# Side-chain replacements in a nanobody modelled against a PqqD family chaperone

The target is a lasso peptide biosynthesis PqqD family chaperone from an Anaerolineae bacterium.

Target sequence: MLSENTIVVAGKEQIATEMGDDVVILGLKTGAYYGLSEVGASIWKSIQQPISISQIREVIMDEYEIDADQCTQDILELLERLTAEGLVDVQNNEAGA

Starting nanobody, numbered sequentially along the chain: EVQLQESGGGLVQAGGSLRLSCAASGSILSDYIVGWYRQAPGKQREVVAVIFPNGRTYYVDSVKGRFTISRDNAKNTVYLQMNSLKPEDTAVYYCNVLGYGDEFYEEWGKGTLVTVSS

Backbone model:
Amino acid sequence: MLSENTIVVAGKEQIATEMGDDVVILGLKTGAYYGLSEVGASIWKSIQQPISISQIREVIMDEYEIDADQCTQDILELLERLTAEGLVDVQNNEAGA
Amino acid sequence: EVQLQESGGGLVQAGGSLRLSCAASGSILSDYIVGWYRQAPGKQREVVAVIFPNGRTYYVDSVKGRFTISRDNAKNTVYLQMNSLKPEDTAVYYCNVLGYGDEFYEEWGKGTLVTVSS
């Protein structure tokens, strides 16, 4: 499960490119394209290096006027979808069991 | 709206070559991501090669060094040169484009059959 301390990074089995203001991702496992705009594109750009969910929220809230709870929900929903499609790697960096 | 027509498929012996063409109507392919996909019987469709607007290319590992994707903007056509063909390359090959503007849209060709005999 994803939490605020969870570290995520864009997976290696994809190629992403900017098309206008949007990000287009080619998933190499499926051959499918995924389009992201506005907040979704900014989330994708922030995960090109390992980053925590709370850090992503800070980046997005610096760029957009959005409620913190809504921002967190939007981040979680997108990352869960992208992880299910194999486009995001979740690094399990929880402190001690 | 883009309409796509593949050609160049057929029967070829292993080790042979074919060139597939994907001609587009109505739009200039230079601004689109153009891909070749293939689907063998009983398998999922897979990406084979892609060419991006900036000229970057991608090839699935099984075809690297044997297949080349290229674009002729004057003819609004994308090609897949397939050399050193193997029986496992047998499939229906589809051309695909992804366009952009206010929203992303995707168009597929109807496919062309490539059969490689041993």
């Amino acid at each position: 499960m994803l939490s605020e301390n969870t570290i995520v990074v864009a997976g290696k089995e994809q190629i992403a490119t900017e098309m206008g203001d949007d990000v287009v991702i080619l998933g190499l496992k499926t051959g499918a394209y995924y389009g992201l705009s506005e907040v979704g594109a900014s989330i994708w750009k922030s995960i090109q290096q390992p980053i925590s969910i709370s850090q992503i929220r800070e980046v997005i809230m610096d760029e957009y006027e959005i409620d913190a709870d809504q921002c967190t929900q939007d981040i979680l929903e997108l990352l869960e979808r992208l992880t299910a499609e194999g486009l995001v790697d979740v690094q399990n960096n929880e402190a001690g069991a | 709206e883009v309409q796509l027509q593949e050609s160049g498929g057929g029967l070829v012996q292993a080790g042979g070559s074919l060139r597939l063409s994907c001609a587009a109507s109505g739009s200039i392919l230079s601004d689109y991501i153009v891909g070749w996909y293939r689907q063998a019987p009983g398998k999922q469709r897979e990406v084979v090669a892609v060419i991006f607007p900036n000229g970057r290319t991608y090839y699935v590992d099984s075809v690297k060094g044997r297949f080349t994707i290229s674009r002729d903007n004057a003819k609004n056509t994308v090609y897949l040169q397939m050399n050193s063909l193997k029986p496992e390359d047998t499939a229906v090959y589809y051309c695909n484009v992804l366009g952009y503007g206010d929203e992303f849209y995707e168009e597929w060709g109807k496919g062309t059959l490539v059969t490689v005999s041993s």

All structures and binding outcomes here are computer predictions, not measurements.

1. The first design puts threonine in place of Tyr100 and serine in place of Phe104, both in the nanobody's CDR3 loop. The tyrosine rests on target Met19, the phenylalanine on target Asp22, Val24 and Gly35. It ranks far worse than its parent, the starting nanobody, and has no reliable binding pose. Small polar side chains probably cannot cover the surface these rings bury.

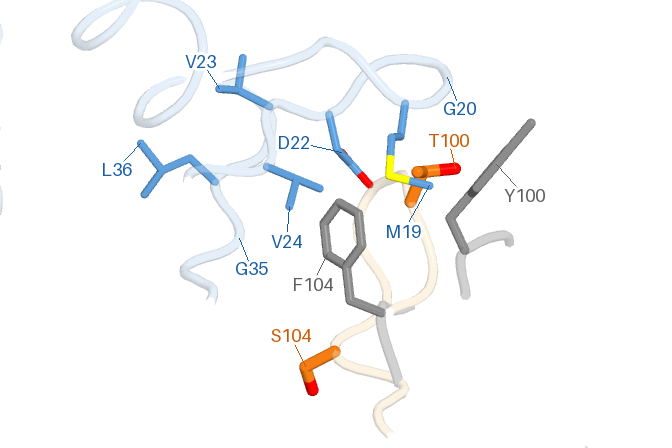
Thr100 and Ser104 overlaid on the parent's pose near Met19, Asp22 and Val24, with old side chains gray, new ones orange and target residues blue. Throughout, dashed lines are the polar contacts of just the one model drawn; the description keeps to bonds found in a majority of the models.

2. Tyrosine replaces Asp31 and valine replaces Ile33 in CDR1, with tyrosine for Arg56 in CDR2 and aspartate for Asn96 in CDR3. Ile33 lies against target Met19 and Tyr33, while the others only graze the target. The result is a much poorer predicted binder with no dependable pose. Shortening Ile33 may cost hydrophobic contact, but its effect is not isolated.

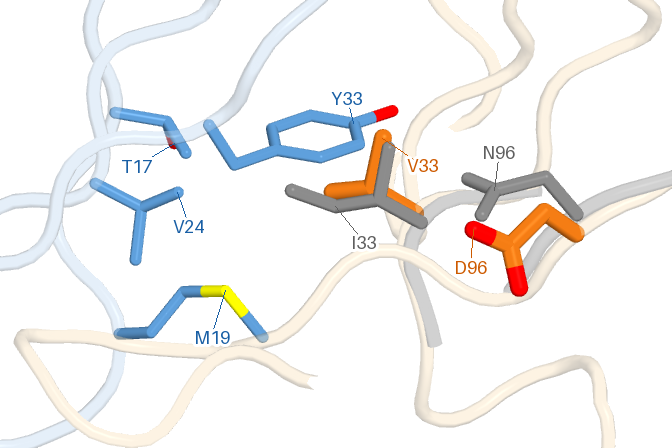
Val33 and Asp96 overlaid on the parent's pose near target Met19 and Tyr33.

3. Leucine takes the place of Arg56, which brushes target Ile15 and Ala16, and isoleucine that of Leu98, which meets target Val24 and Tyr33. This design ranks lower. Leu56 only skims Ile15, and Ile98 keeps Tyr33 but loses Val24, perhaps because it branches nearer the backbone. A new hydrogen bond from binder Asn54 to target Thr17 evidently does not compensate.

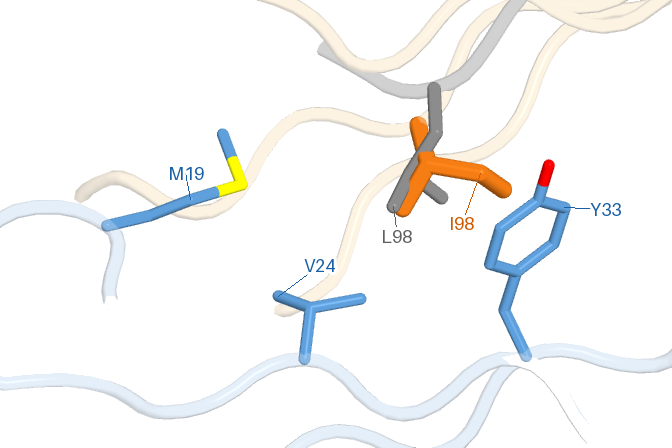
Isoleucine in place of Leu98, with target Met19, Val24 and Tyr33.

4. This design has arginine for Asp31, phenylalanine for Val50, tyrosine for Phe52 and glutamine for Asn96. In CDR2, Val50 contacts target Leu26, and Phe52 covers target Ile15 and Thr17; the other two are peripheral. It ranks far lower, and its placement is uncertain. Every new side chain is larger, so crowding is plausible.

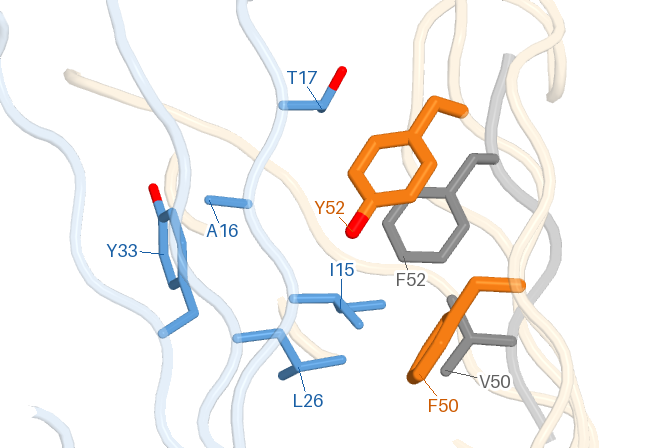
Tyr52 and Phe50 with target Ile15, Thr17 and Leu26.

5. Asparagine replaces the peripheral Asp31, aspartate Phe52, phenylalanine Tyr58 and arginine Leu98. The last three parent residues meet target Ile15 and Thr17, Ile15 and Leu28, and Val24 and Tyr33, respectively. A much weaker binder is expected, and no clear pose emerges. Charged groups are costly to bury against largely nonpolar surfaces, which may explain the loss.

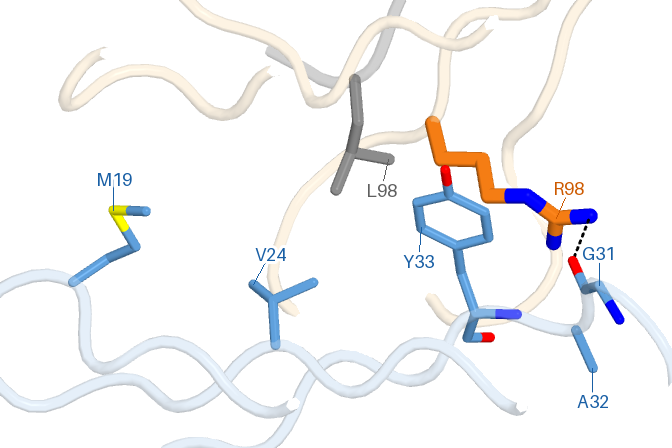
Arginine in place of Leu98, with target Met19, Val24 and Tyr33.

6. Phenylalanine stands in place of Tyr58, beside target Ile15 and Leu28, and tyrosine in place of Asn96, at the edge of target Tyr33. The design ranks far worse and lacks a trustworthy pose. The parent's contacts do not reveal whether the missing hydroxyl or the added ring is responsible.

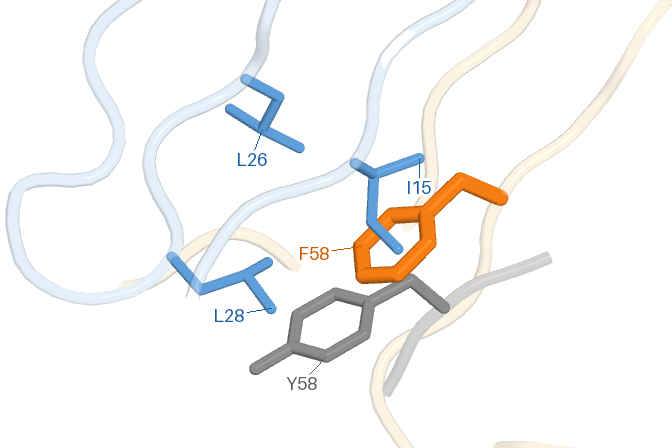
Phenylalanine in place of Tyr58, with target Ile15, Leu26 and Leu28.

7. Tryptophan replaces Val50, which touches target Leu26, and isoleucine replaces CDR3's Glu106, which grazes target Tyr33. The outcome is a poorer predicted binder. Yet Trp50 spreads over target Ile15, Leu26, Leu28 and Gly31 and hydrogen-bonds to Tyr33, which Ile106 also contacts. These gains leave the decline unexplained: more contact need not mean a better fit.

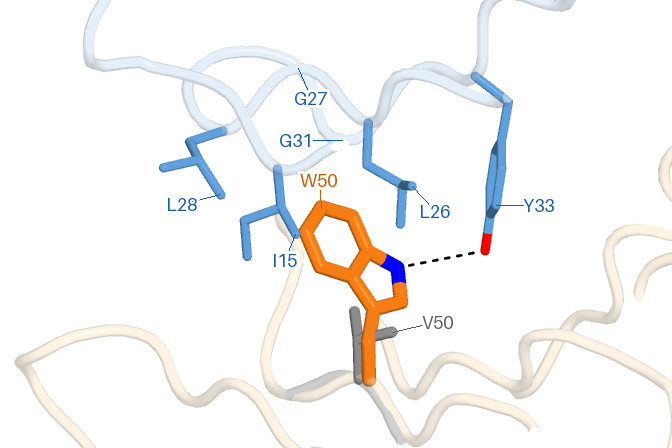
Tryptophan in place of Val50, with target Ile15, Leu26, Leu28 and Tyr33.

8. Phenylalanine goes in place of Tyr100, on target Met19, and serine in place of Gly101, which has no lasting contact. This design ranks better and becomes the parent. Phe100 lies across target Asp22, Val24, Gly35 and Leu36, while Ser101 brushes Asp22. Binder Ile33 and Pro53 gain target Thr17 and Phe52 gains Leu26, although binder Tyr37 leaves Gly31 and Val50 leaves Leu26. The ring's new seat probably helps, but either replacement could drive the shift.

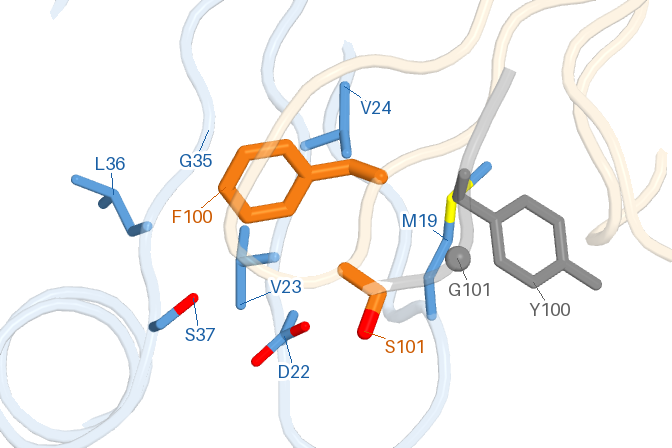
Phe100 and Ser101 with target Met19, Asp22, Val24, Gly35 and Leu36.

9. Valine replaces Pro53, aspartate Asn54, proline Arg56 and glycine Ser101. Pro53 rests on target Thr17 and Met19, and Arg56 on Ile15; Asn54 and Ser101 make only glancing contacts. The design ranks much lower, with no settled pose. Proline restricts the backbone, so moving it within CDR2 may distort the loop.

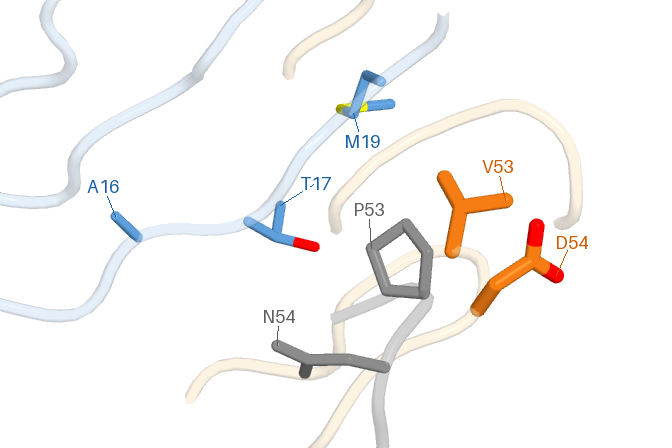
Val53 and Asp54 with target Ala16, Thr17 and Met19.

10. Valine is put in place of Phe52, now against target Ile15, Thr17, Leu26 and Tyr33, and methionine in place of Phe100, in its site around target Val24 and Gly35. This is a far poorer predicted binder, which cannot be placed reliably. Both replacements are hydrophobic, suggesting that at least one site also needs a ring's breadth.

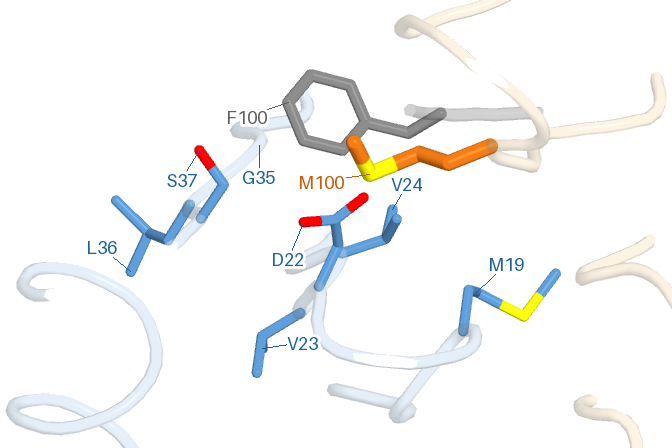
Methionine in place of Phe100, with target Asp22, Val24, Gly35 and Leu36.

11. Tryptophan replaces both Phe52 and Tyr58, which share target Ile15 and Leu26. The design ranks far below the parent and yields no convincing complex. Aromatic character alone is not enough, perhaps because two larger rings crowd this patch.

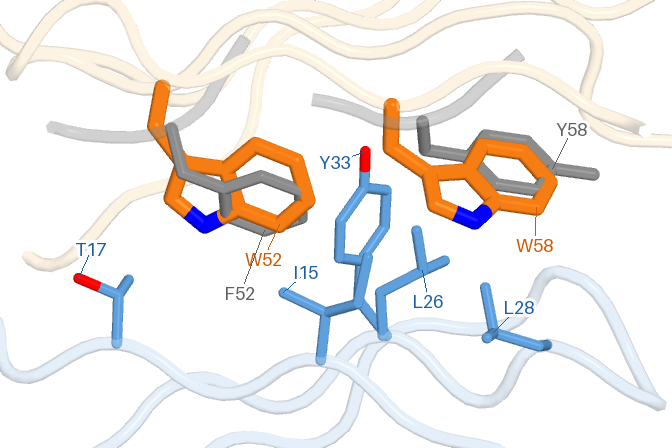
Trp52 and Trp58 with target Ile15, Thr17, Leu26 and Leu28.

12. Aspartate takes the place of Asn54, which skims target Ala16 and Thr17, and glycine that of CDR3's Asp102, which lies near target Asp22. The design is expected to be a stronger binder, and both replacements are kept. Gly102 hydrogen-bonds to Asp22 through its backbone, while Asp54 makes no lasting contact. Binder Arg56 gains a hydrogen bond to the target's Ala16 backbone, and Pro53 loses Met19. Relief of repulsion between the two aspartates at 102 and 22 is the likeliest reason.

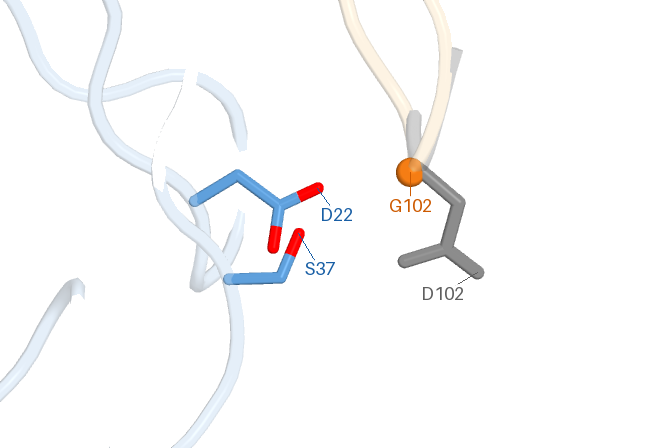
Glycine in place of Asp102, with target Asp22 and Ser37.

13. Valine replaces both Pro53, on target Thr17, and Leu98, on target Tyr33. Phenylalanine replaces Arg56, bonded to target Ala16, and leucine replaces Phe104, which spans target Val24 and Tyr33 through Gly35. The design ranks higher and is the new parent. Val53 grazes Met19, Phe56 meets Ile15, and Val98 and Leu104 both contact Tyr33. The binder's framework residues Tyr37 and Val47 pick up target Gly31, while its Ile33 loses Thr17 and Phe52 and Tyr58 lose Leu26. Smaller CDR3 side chains may let the framework settle closer, though no replacement is tested alone.

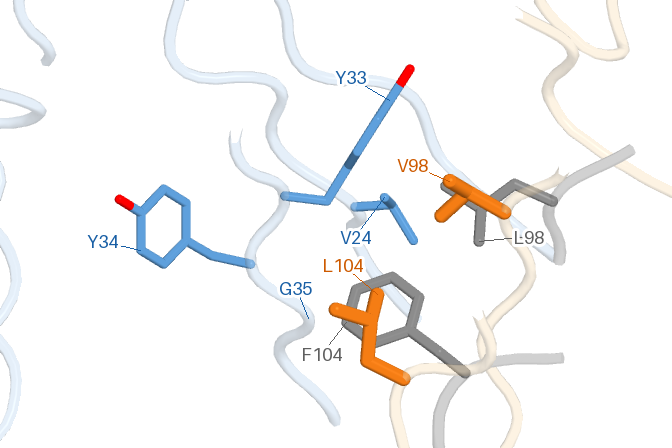
Leu104 and Val98 with target Val24, Tyr33, Tyr34 and Gly35.

14. The replacements are phenylalanine for Ile33, glycine for Phe52, isoleucine for Val98 and serine for Gly102. Ile33 contacts target Met19, Val24 and Tyr33; Phe52 covers Ile15 and Thr17; Val98 meets Tyr33; and Gly102 brushes Asp22. The design ranks far worse, without a credible pose. Deleting the ring at 52 while adding bulk at 33 probably spoils the fit.

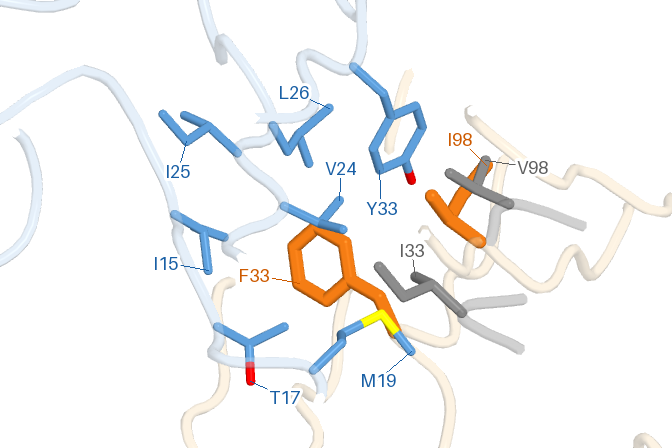
Phe33 and Ile98 with target Met19, Val24, Leu26 and Tyr33.

15. Glutamine replaces Phe52, on target Ile15 and Thr17, and tyrosine replaces Leu104, on target Tyr33. Leucine for Val53 and phenylalanine for Glu106 alter light contacts with target Met19 and Tyr33. A far weaker binder is predicted. Gln52 hydrogen-bonds to Thr17, Tyr104 bonds to the target backbone from Tyr33 to Gly35, and Leu53 rests on Met19, while Phe106 has no lasting contact. However, positions 52 and 56 both lose Ile15, and binder Val47 loses Gly31. The polar gains apparently cannot repay the lost packing.

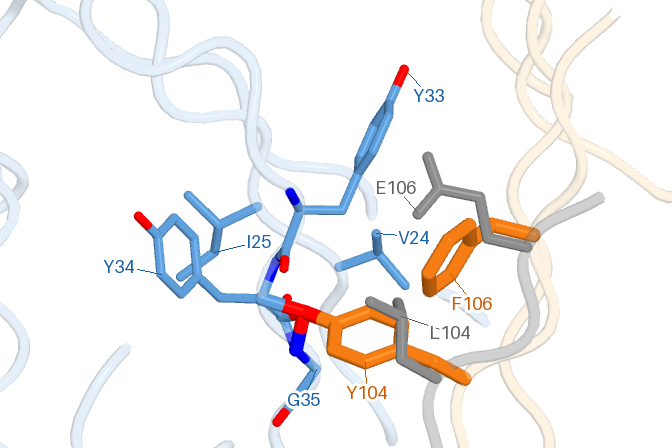
Tyr104 and Phe106 with target Tyr33, Tyr34 and Gly35.

16. Glutamate goes in place of Phe56, against target Ile15, and tryptophan in place of Ser101, at the edge of target Asp22. The design ranks about level with the parent, which is retained. Neither new side chain holds a contact, suggesting that both positions are tolerant and that Phe56 contributes little.

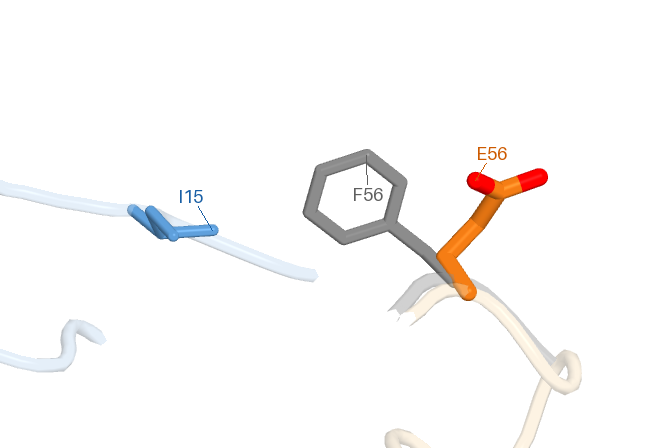
Glutamate in place of Phe56, with target Ile15.

17. Serine replaces Tyr58, tyrosine Val98, alanine Gly99 and asparagine Phe100. Tyr58 contacts target Ile15 and Leu28, Val98 meets Tyr33, Gly99 skims Met19, and Phe100 covers Asp22, Val24 and Gly35 through Ser37. The design ranks far lower and has no dependable pose. Exchanging two well-seated rings for small polar groups is a likely cause.

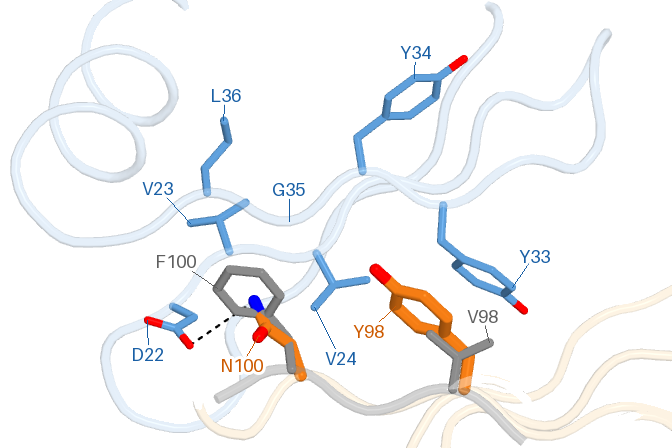
Asn100 and Tyr98 with target Asp22, Val24, Tyr33 and Gly35.

18. Leucine stands in place of Tyr58, on target Ile15 and Leu28, and tyrosine in place of Gly102, beside target Asp22. This is a poorer predicted binder. Leu58 keeps both partners, but Tyr102 finds none and binder Phe56 loses Ile15. Leucine may cover the patch less fully, or the CDR3 loop may need glycine's flexibility.

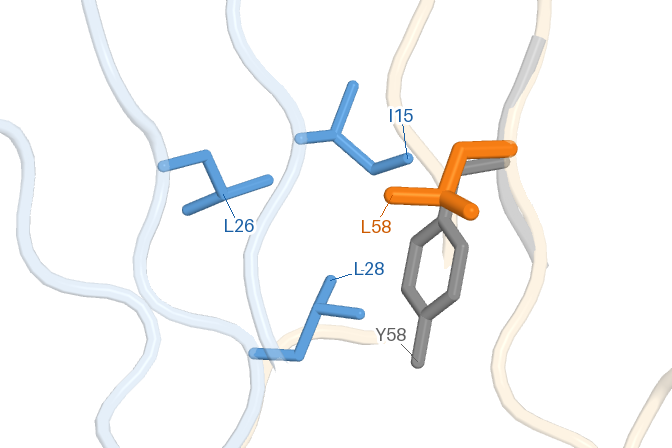
Leucine in place of Tyr58, with target Ile15, Leu26 and Leu28.

19. Threonine replaces Ile33, on target Met19, Val24 and Tyr33, and tyrosine replaces Phe100, in its site around target Gly35. Alanine for Gly99 and leucine for Glu106 alter glancing contacts with target Met19 and Tyr33. The design ranks worse. Tyr100 keeps most of the site and hydrogen-bonds to the Gly35 backbone, Ala99 still skims Met19, and Leu106 has no lasting contact. Thr33 retains only Tyr33, so lost hydrophobic packing is a plausible cause.

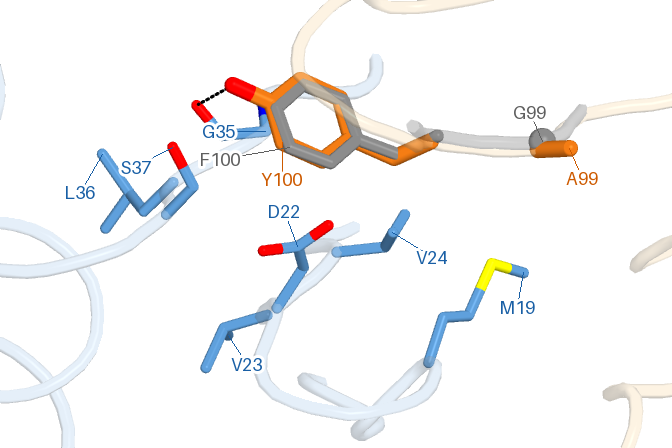
Tyr100 and Ala99 with target Met19, Asp22, Val24 and Gly35.

The best design is number 13, which also carries the replacements from designs 8 and 12. It ranks far above the starting nanobody, and its interface is predicted with confidence.

Final sequence: EVQLQESGGGLVQAGGSLRLSCAASGSILSDYIVGWYRQAPGKQREVVAVIFVDGFTYYVDSVKGRFTISRDNAKNTVYLQMNSLKPEDTAVYYCNVVGFSGELYEEWGKGTLVTVSS

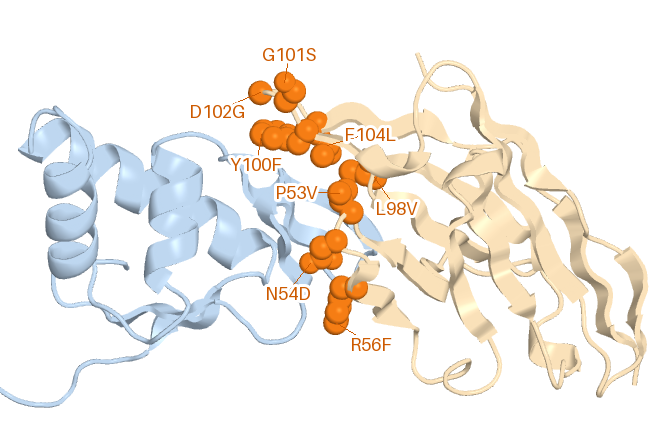
The final complex, with the target pale blue, the binder pale orange and the side chains that differ from the start as orange spheres.

The predictions favor a binder that covers the target's largely nonpolar strands with closely fitting side chains, although individual preferences are inferred from combined replacements. In CDR2, they favor phenylalanine at 52 over target Ile15 and Thr17, and tyrosine at 58 over Ile15 and Leu28. In CDR1, isoleucine at 33 bridges target Met19, Val24 and Tyr33. In CDR3, phenylalanine at 100 suits the site formed by target Asp22, Val24 and Gly35 through Ser37, with compact aliphatic residues at 98 and 104 against Tyr33 and glycine at 102. The binder's Tyr37 and Val47 meet target Gly31, the tyrosine through a hydrogen bond to its backbone. Positions 56 and 101 appear more permissive.

The predictions disfavor a negative charge at 102 beside target Asp22, small or polar residues in place of the rings at 52, 58 and 100, and extra bulk at 50, 52 and 58. Added hydrogen bonds do not appear to make up for lost hydrophobic packing.